The target is a polyketide cyclase from Eubacteriales: MGKARVSQITAYFNCNIKFVWNVVTNNSDYKWRSDLKRIDIVKDGKEFIEYTHSGITTKFIITKKNEYSEYEFNMENKRFTGFWTGYFLETETGGTKIVFTENIFIKNPIIKVLSYFFMDLKKMQRTYVSDLKKKLGEQ

The starting design is a 78-residue minibinder with three helices: MELTDEELYEEALKRAFAIASEIRGEPVTEENVGEFGFPEAEVAEIGKRVLRELGVEVEIDAEEAIEELEEIKRRIRQ

In silico complex, binder last:
């Protein structure tokens, strides 16, 4: 198995960890996400499908959901696998620190190389954090 | 010469960034590549030159590579 493309973002919120967690994990309230058209819940707490504005779907399997602490899910097809991890921590001031990590395993080595020029994973993570801050009233 | 997938990845990565740097006239690295914004035609050019320099017989051409990248991009969350 080759190395993953890994991208990680750390962000801080003034909001209490319960508020941040509830927004991130609530698949019924997703309009704050600028990258999504819709989420369909297939199995509550286990499976959901995200639809992008381009109309392509991704199915996600939740593999860990430790309330206010850890949230993880997988996605997979024949061209790549991916998993996402999210850690939530209370700050000393009562706010929230998040550490979100995207891991993408592209099987073809040439495609993996070219993906660096084609896909900006960090920019995608920054958009997510920006949307989340807006939803929470922090920007 | 037959390279493992890891060896092929490492060689292709070095060559791709060298070619990208030549195209842009300044250093393009893994750390700063996101600052440049490479149009599809340039990504295809990089791919074609990498394959030519490596001399590797692979079954995927530059157009197929772009199609796969578009599919991957559409399926990646966040």

The site centres on a largely hydrophobic target helix, P109 to F118, which ends in the aromatic residues Y116, F117 and F118. Nearby strands and loops present the target's I56, F80 and I106, along with charged E50, R79 and D120.

Each candidate makes changes to the parent sequence, meaning the best binder so far. All structures and outcomes reflect a computer model's assessment of the interface, and none comes from an experiment.

What happens when V33Y, in a binder loop, is paired with E70N in helix 3?

Result: Predicted binding is weaker. The tyrosine trades valine's contact with target F117 for Y116 and a hydrogen bond to target R5. Binder N70 still meets target F118, but I66 no longer does. Lost hydrophobic packing may outweigh the new bond.

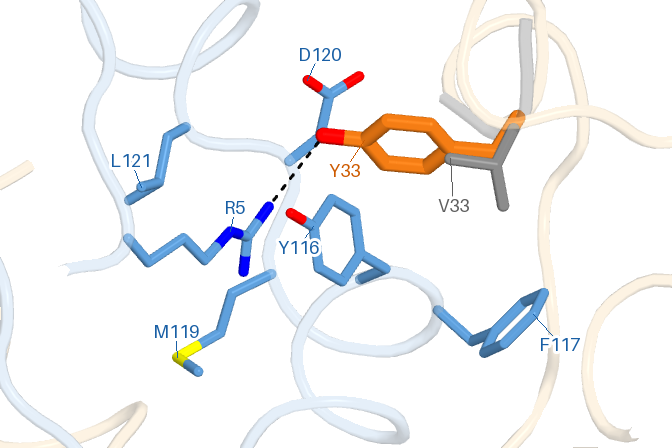
V33Y near target R5, Y116 and F117, with the old side chain gray, the new one orange and target residues blue. Each close-up shows one of several predicted models, with close polar atoms joined by dashes; the description keeps to bonds found in a majority of the models.

How does a candidate fare with D5L in helix 1 and A65F and R74F in helix 3?

Result: Predicted affinity is about the same, so the parent sequence stays. In a shifted pose, binder F65 rests against target L114, while L5 only grazes target P109 and position 74 leaves target I56. Gains and losses may cancel.

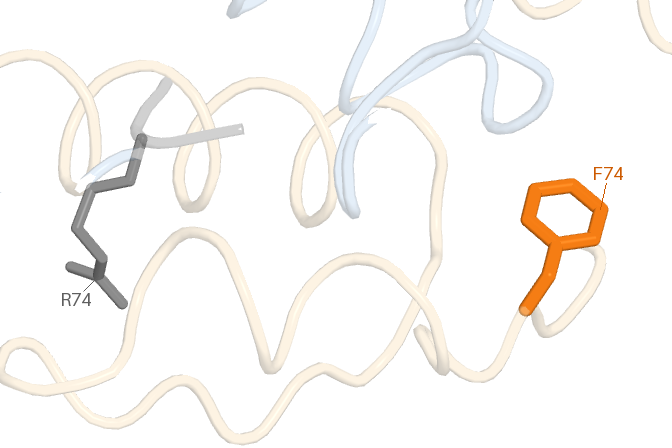
R74F, with the old binder overlaid on the new pose and no target residue near enough to draw.

What follows from Y9A in helix 1 with E68A in helix 3?

Result: Predicted affinity falls sharply. Binder Y9 lies against target K112, V113 and Y116 and hydrogen-bonds to Y116, whereas alanine hardly reaches this surface. Binder A68 stays against target R79 and I111 but cannot form the salt bridge to R79. Either loss could matter.

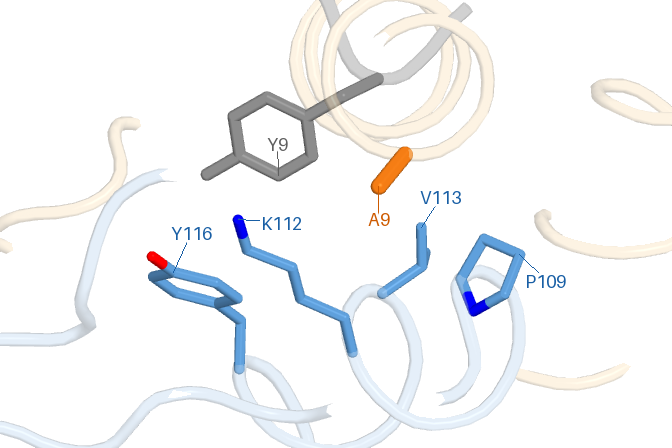
Y9A beside target P109, K112, V113 and Y116.

What do F17A in helix 1 and R74N in helix 3 do together?

Result: This candidate is expected to be a much weaker binder. In the parent sequence, F17 meets target Y116 and F117, and R74 meets target I56. The candidate cannot be placed reliably, so its contacts offer no explanation.

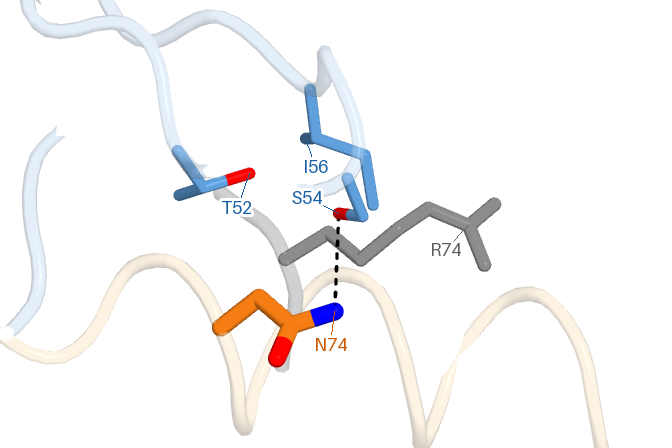
R74N near target T52, S54 and I56.

How does L13Y in helix 1 fare alongside E68Q in helix 3?

Result: Predicted binding is stronger, and both changes enter the parent sequence. Binder Y13 keeps contact with target Y116 and gives up V113. Binder Q68 remains against target R79 and I111 without the salt bridge, which thus appears dispensable. Pairing two aromatic rings may help, but neither change is tested alone.

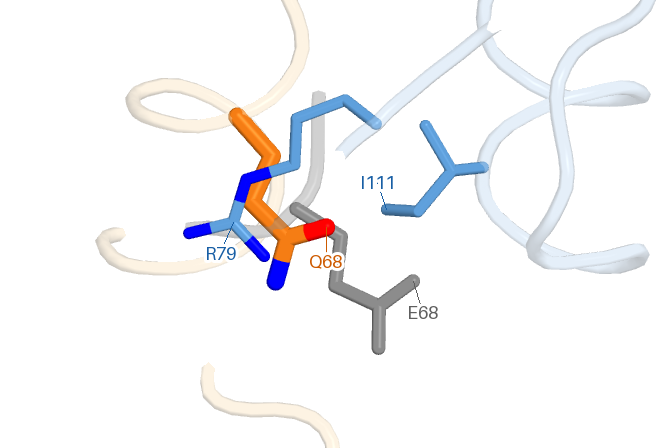
E68Q beside target R79 and I111.

What is the effect of E6Q in helix 1 with I46R and L51F in helix 2?

Result: Predicted binding is far weaker, and no dependable pose emerges. Binder E6 is peripheral, but I46 and L51 sit against target F117 and I110, respectively. A charge and a bulkier ring may fit poorly on that hydrophobic surface.

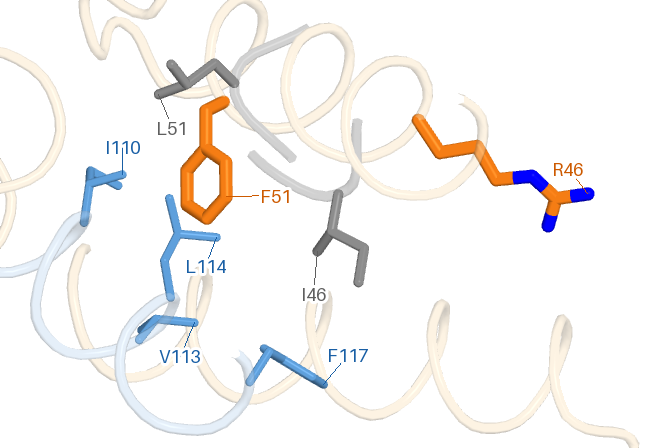
L51F and I46R, overlaid on the earlier pose, with target I110, V113, L114 and F117.

Where does Y9L in helix 1 lead when combined with L69F and K73L in helix 3?

Result: Predicted affinity falls. The pose shifts, and binder L9 touches target P109 and K112 without tyrosine's hydrogen bond to Y116. Position 69 exchanges target S115 and F118 for I110, while position 73 moves from target M119 and M124 to N108. The binder seems to lose its hold on the aromatic end of the target helix.

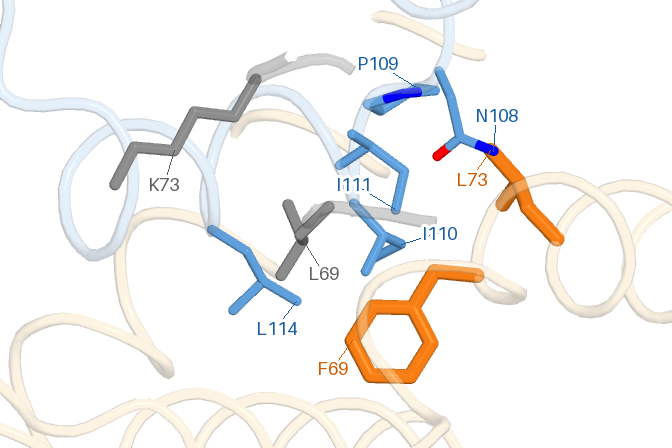
L69F and K73L near target N108, I110, I111 and L114, with the old binder overlaid on the new pose.

What about E6M and A16M in helix 1, plus R75E in helix 3?

Result: The candidate is expected to be a far weaker binder. Its placement is too uncertain to read contacts from. Methionine may crowd target F117, where the small binder A16 fits. The parent's R75 touches target T52, I56 and F80 and hydrogen-bonds to T58, and glutamate may suit that patch poorly.

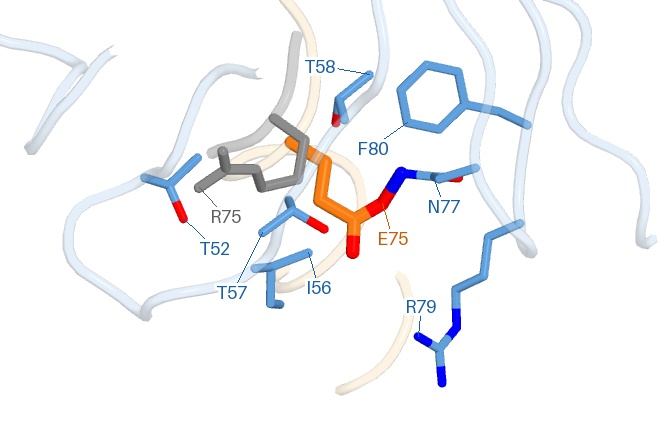
R75E among target T52, I56, T58 and F80.

What does F17T in helix 1 do alone?

Result: Predicted binding is weaker. Phenylalanine lies against target Y116 and F117, while the smaller, polar threonine only brushes F117. Binder Y9 also loses its hydrogen bond to target Y116, suggesting that the ring supports neighbouring contacts.

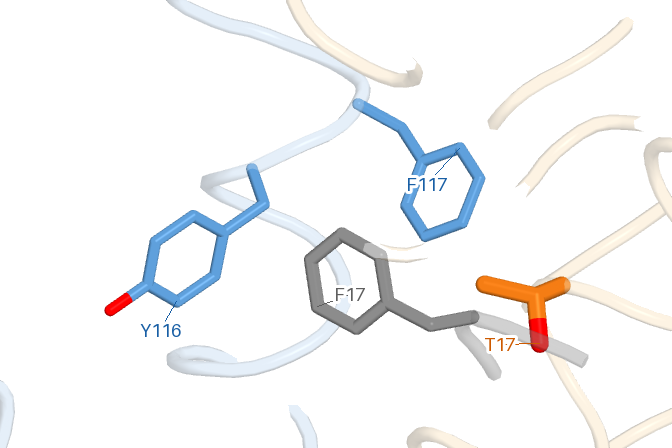
F17T beside target Y116 and F117.

How does the design respond to E6D in helix 1?

Result: Predicted affinity is essentially unchanged, and the change is not kept. Both side chains are acidic and merely skim the target's N-terminus, so shortening this one probably matters little.

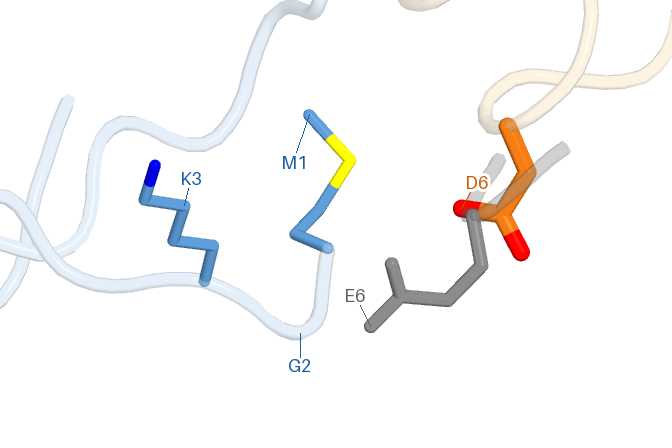
E6D near target M1, G2 and K3.

What comes of G34N in a loop with A65Y and R75A in helix 3?

Result: Predicted affinity rises sharply, and all three changes are carried forward. Binder N34 hydrogen-bonds to target D120, which glycine scarcely reaches. Binder Y65 covers target I110, I111 and L114, a hydrophobic patch that alanine leaves largely untouched. Binder A75 keeps only target F80, shedding arginine's other contacts. Elsewhere, binder Q68 and Q78 gain hydrogen bonds to target R79 and the Q125 backbone, respectively. The added packing and bonds plausibly help, though no single change can take the credit.

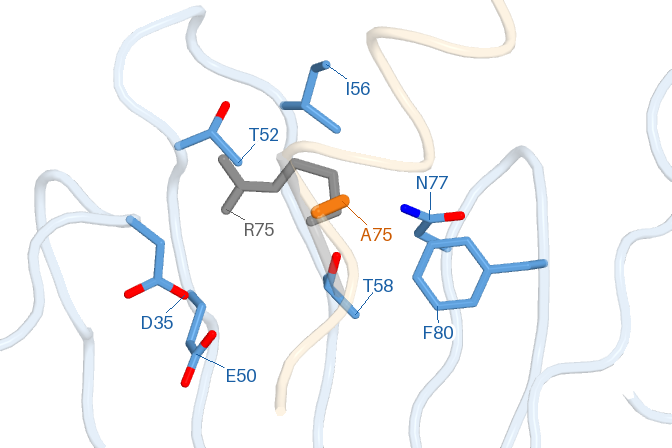
R75A among target T52, I56, T58 and F80.

How does a candidate do with A16R in helix 1 and I66P and I72Q in helix 3?

Result: Predicted binding is much weaker, with no trustworthy pose. In the parent sequence, A16 meets target F117, I66 meets F118, and I72 nestles among R79, F80, I106 and M119. Each change is suspect: arginine adds bulk and charge, proline tends to break helices, and glutamine brings polarity to a mostly hydrophobic pocket.

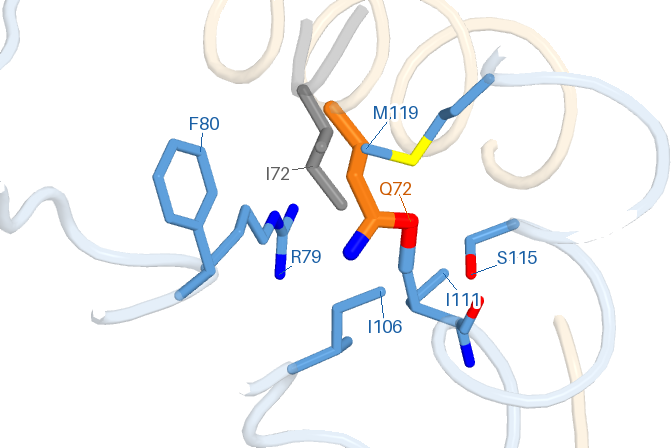
I72Q among target R79, F80, I106 and M119.

What happens with F17A by itself?

Result: Predicted affinity falls steeply. Alanine still touches target F117 but not Y116, and binder Y9 loses its hydrogen bond to Y116 while Y13 loses its packing there. Together with F17T, this suggests that a large ring at position 17 helps seat helix 1.

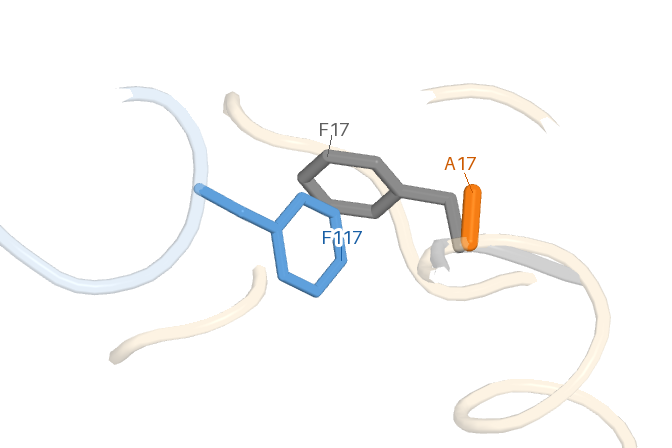
F17A beside target F117, with the old binder overlaid on the new pose.

What do N34E in the loop and I72Y in helix 3 bring?

Result: This is expected to be a much weaker binder. Binder E34 replaces a hydrogen bond to target D120 with a close approach of negative charges. Binder Y72 leaves target F80, I106 and M119 for I111 and F118, perhaps because it is too large for the pocket. Repulsion and poor fit may both contribute.

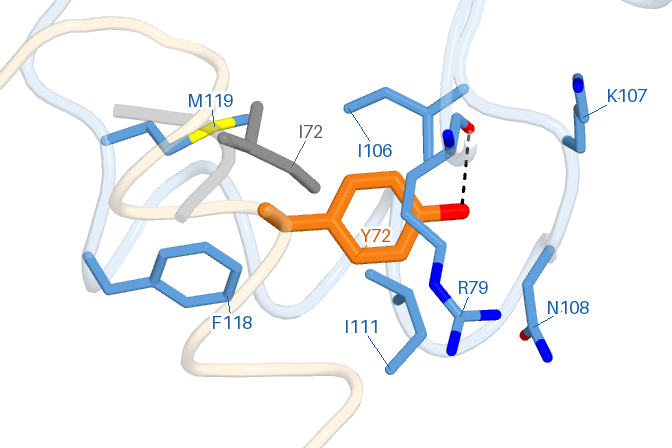
I72Y near target R79, I106, I111, F118 and M119.

How does E40Y in helix 2 fare with L69V and E70I in helix 3?

Result: Predicted binding is weaker. Position 40 stays marginal and binder V69 keeps leucine's partners, but position 70 loses target F118. Binder Y65 also leaves target L114, and Q78 loses its bond to the target's Q125 backbone. These scattered losses point to no single cause.

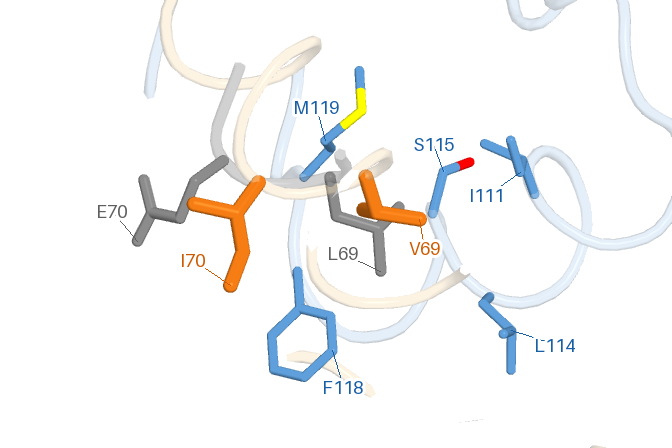
L69V and E70I near target I111, L114, S115, F118 and M119.

What is the effect of R74T alone, in helix 3?

Result: Predicted affinity rises, and the change is kept. Arginine only brushes target D35, T52 and S54, whereas threonine settles against T52. A compact side chain may fit this edge of the site better than a long, flexible one.

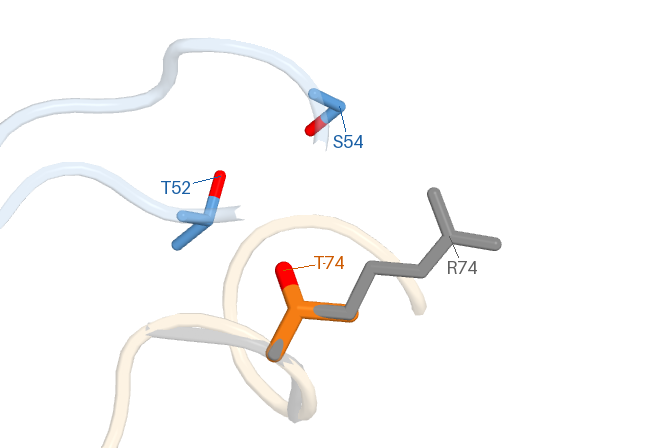
R74T beside target T52 and S54.

What follows from A12L in helix 1 with F38W in the loop?

Result: Predicted binding is about the same, and the parent sequence stays. Position 12 moves from target V113 to P109 and I110, where binder D5 and L8 lose their contacts. Binder W38 meets target F117 as phenylalanine does. The extra bulk appears simply to redistribute packing.

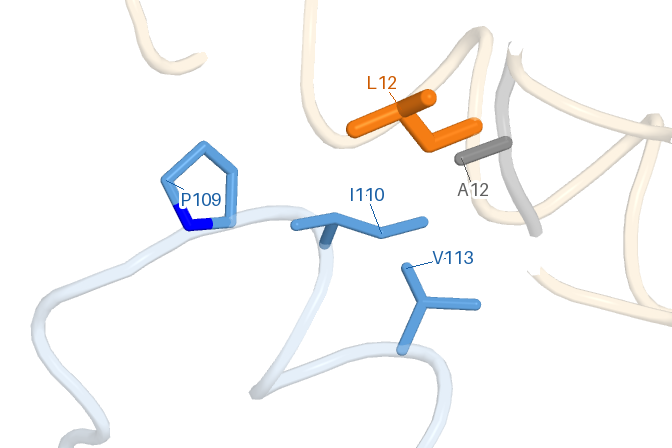
A12L near target P109, I110 and V113.

The best design carries L13Y, G34N, A65Y, E68Q, R74T and R75A. It has a confidently modelled interface and is expected to be a much stronger binder than the starting design.

Its sequence is: MELTDEELYEEAYKRAFAIASEIRGEPVTEENVNEFGFPEAEVAEIGKRVLRELGVEVEIDAEEYIEQLEEIKTAIRQ

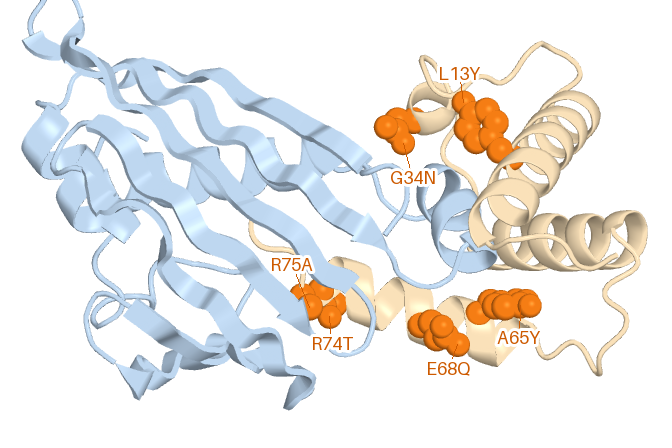
The final complex, with the target pale blue, the binder pale orange and side chains that differ from the start as orange spheres.

The predictions favor a binder that wraps the target's hydrophobic helix. Aromatic binder residues Y9, Y13 and F17 gather around target Y116, with the clearest evidence for F17. Small A16 and nonpolar F38, V43 and I46 face target F117, while L51, Y65, I66 and L69 cover the stretch from target I110 to F118. Branched, aliphatic I72 suits the pocket by target F80 and I106.

Around that core, the predictions favor a neutral hydrogen-bond donor at binder position 34 facing target D120, and threonine at 74 against target T52. Glutamine at 68 and alanine at 75 are accommodated, though each arrives with other changes. Above all, the predictions argue against shrinking binder F17. Less certainly, because the changes come in groups, they also disfavor removing the Y9 ring, placing an acid beside target D120, putting proline in helix 3, and adding charge, polarity or bulk at binder positions 16, 46, 51 and 72.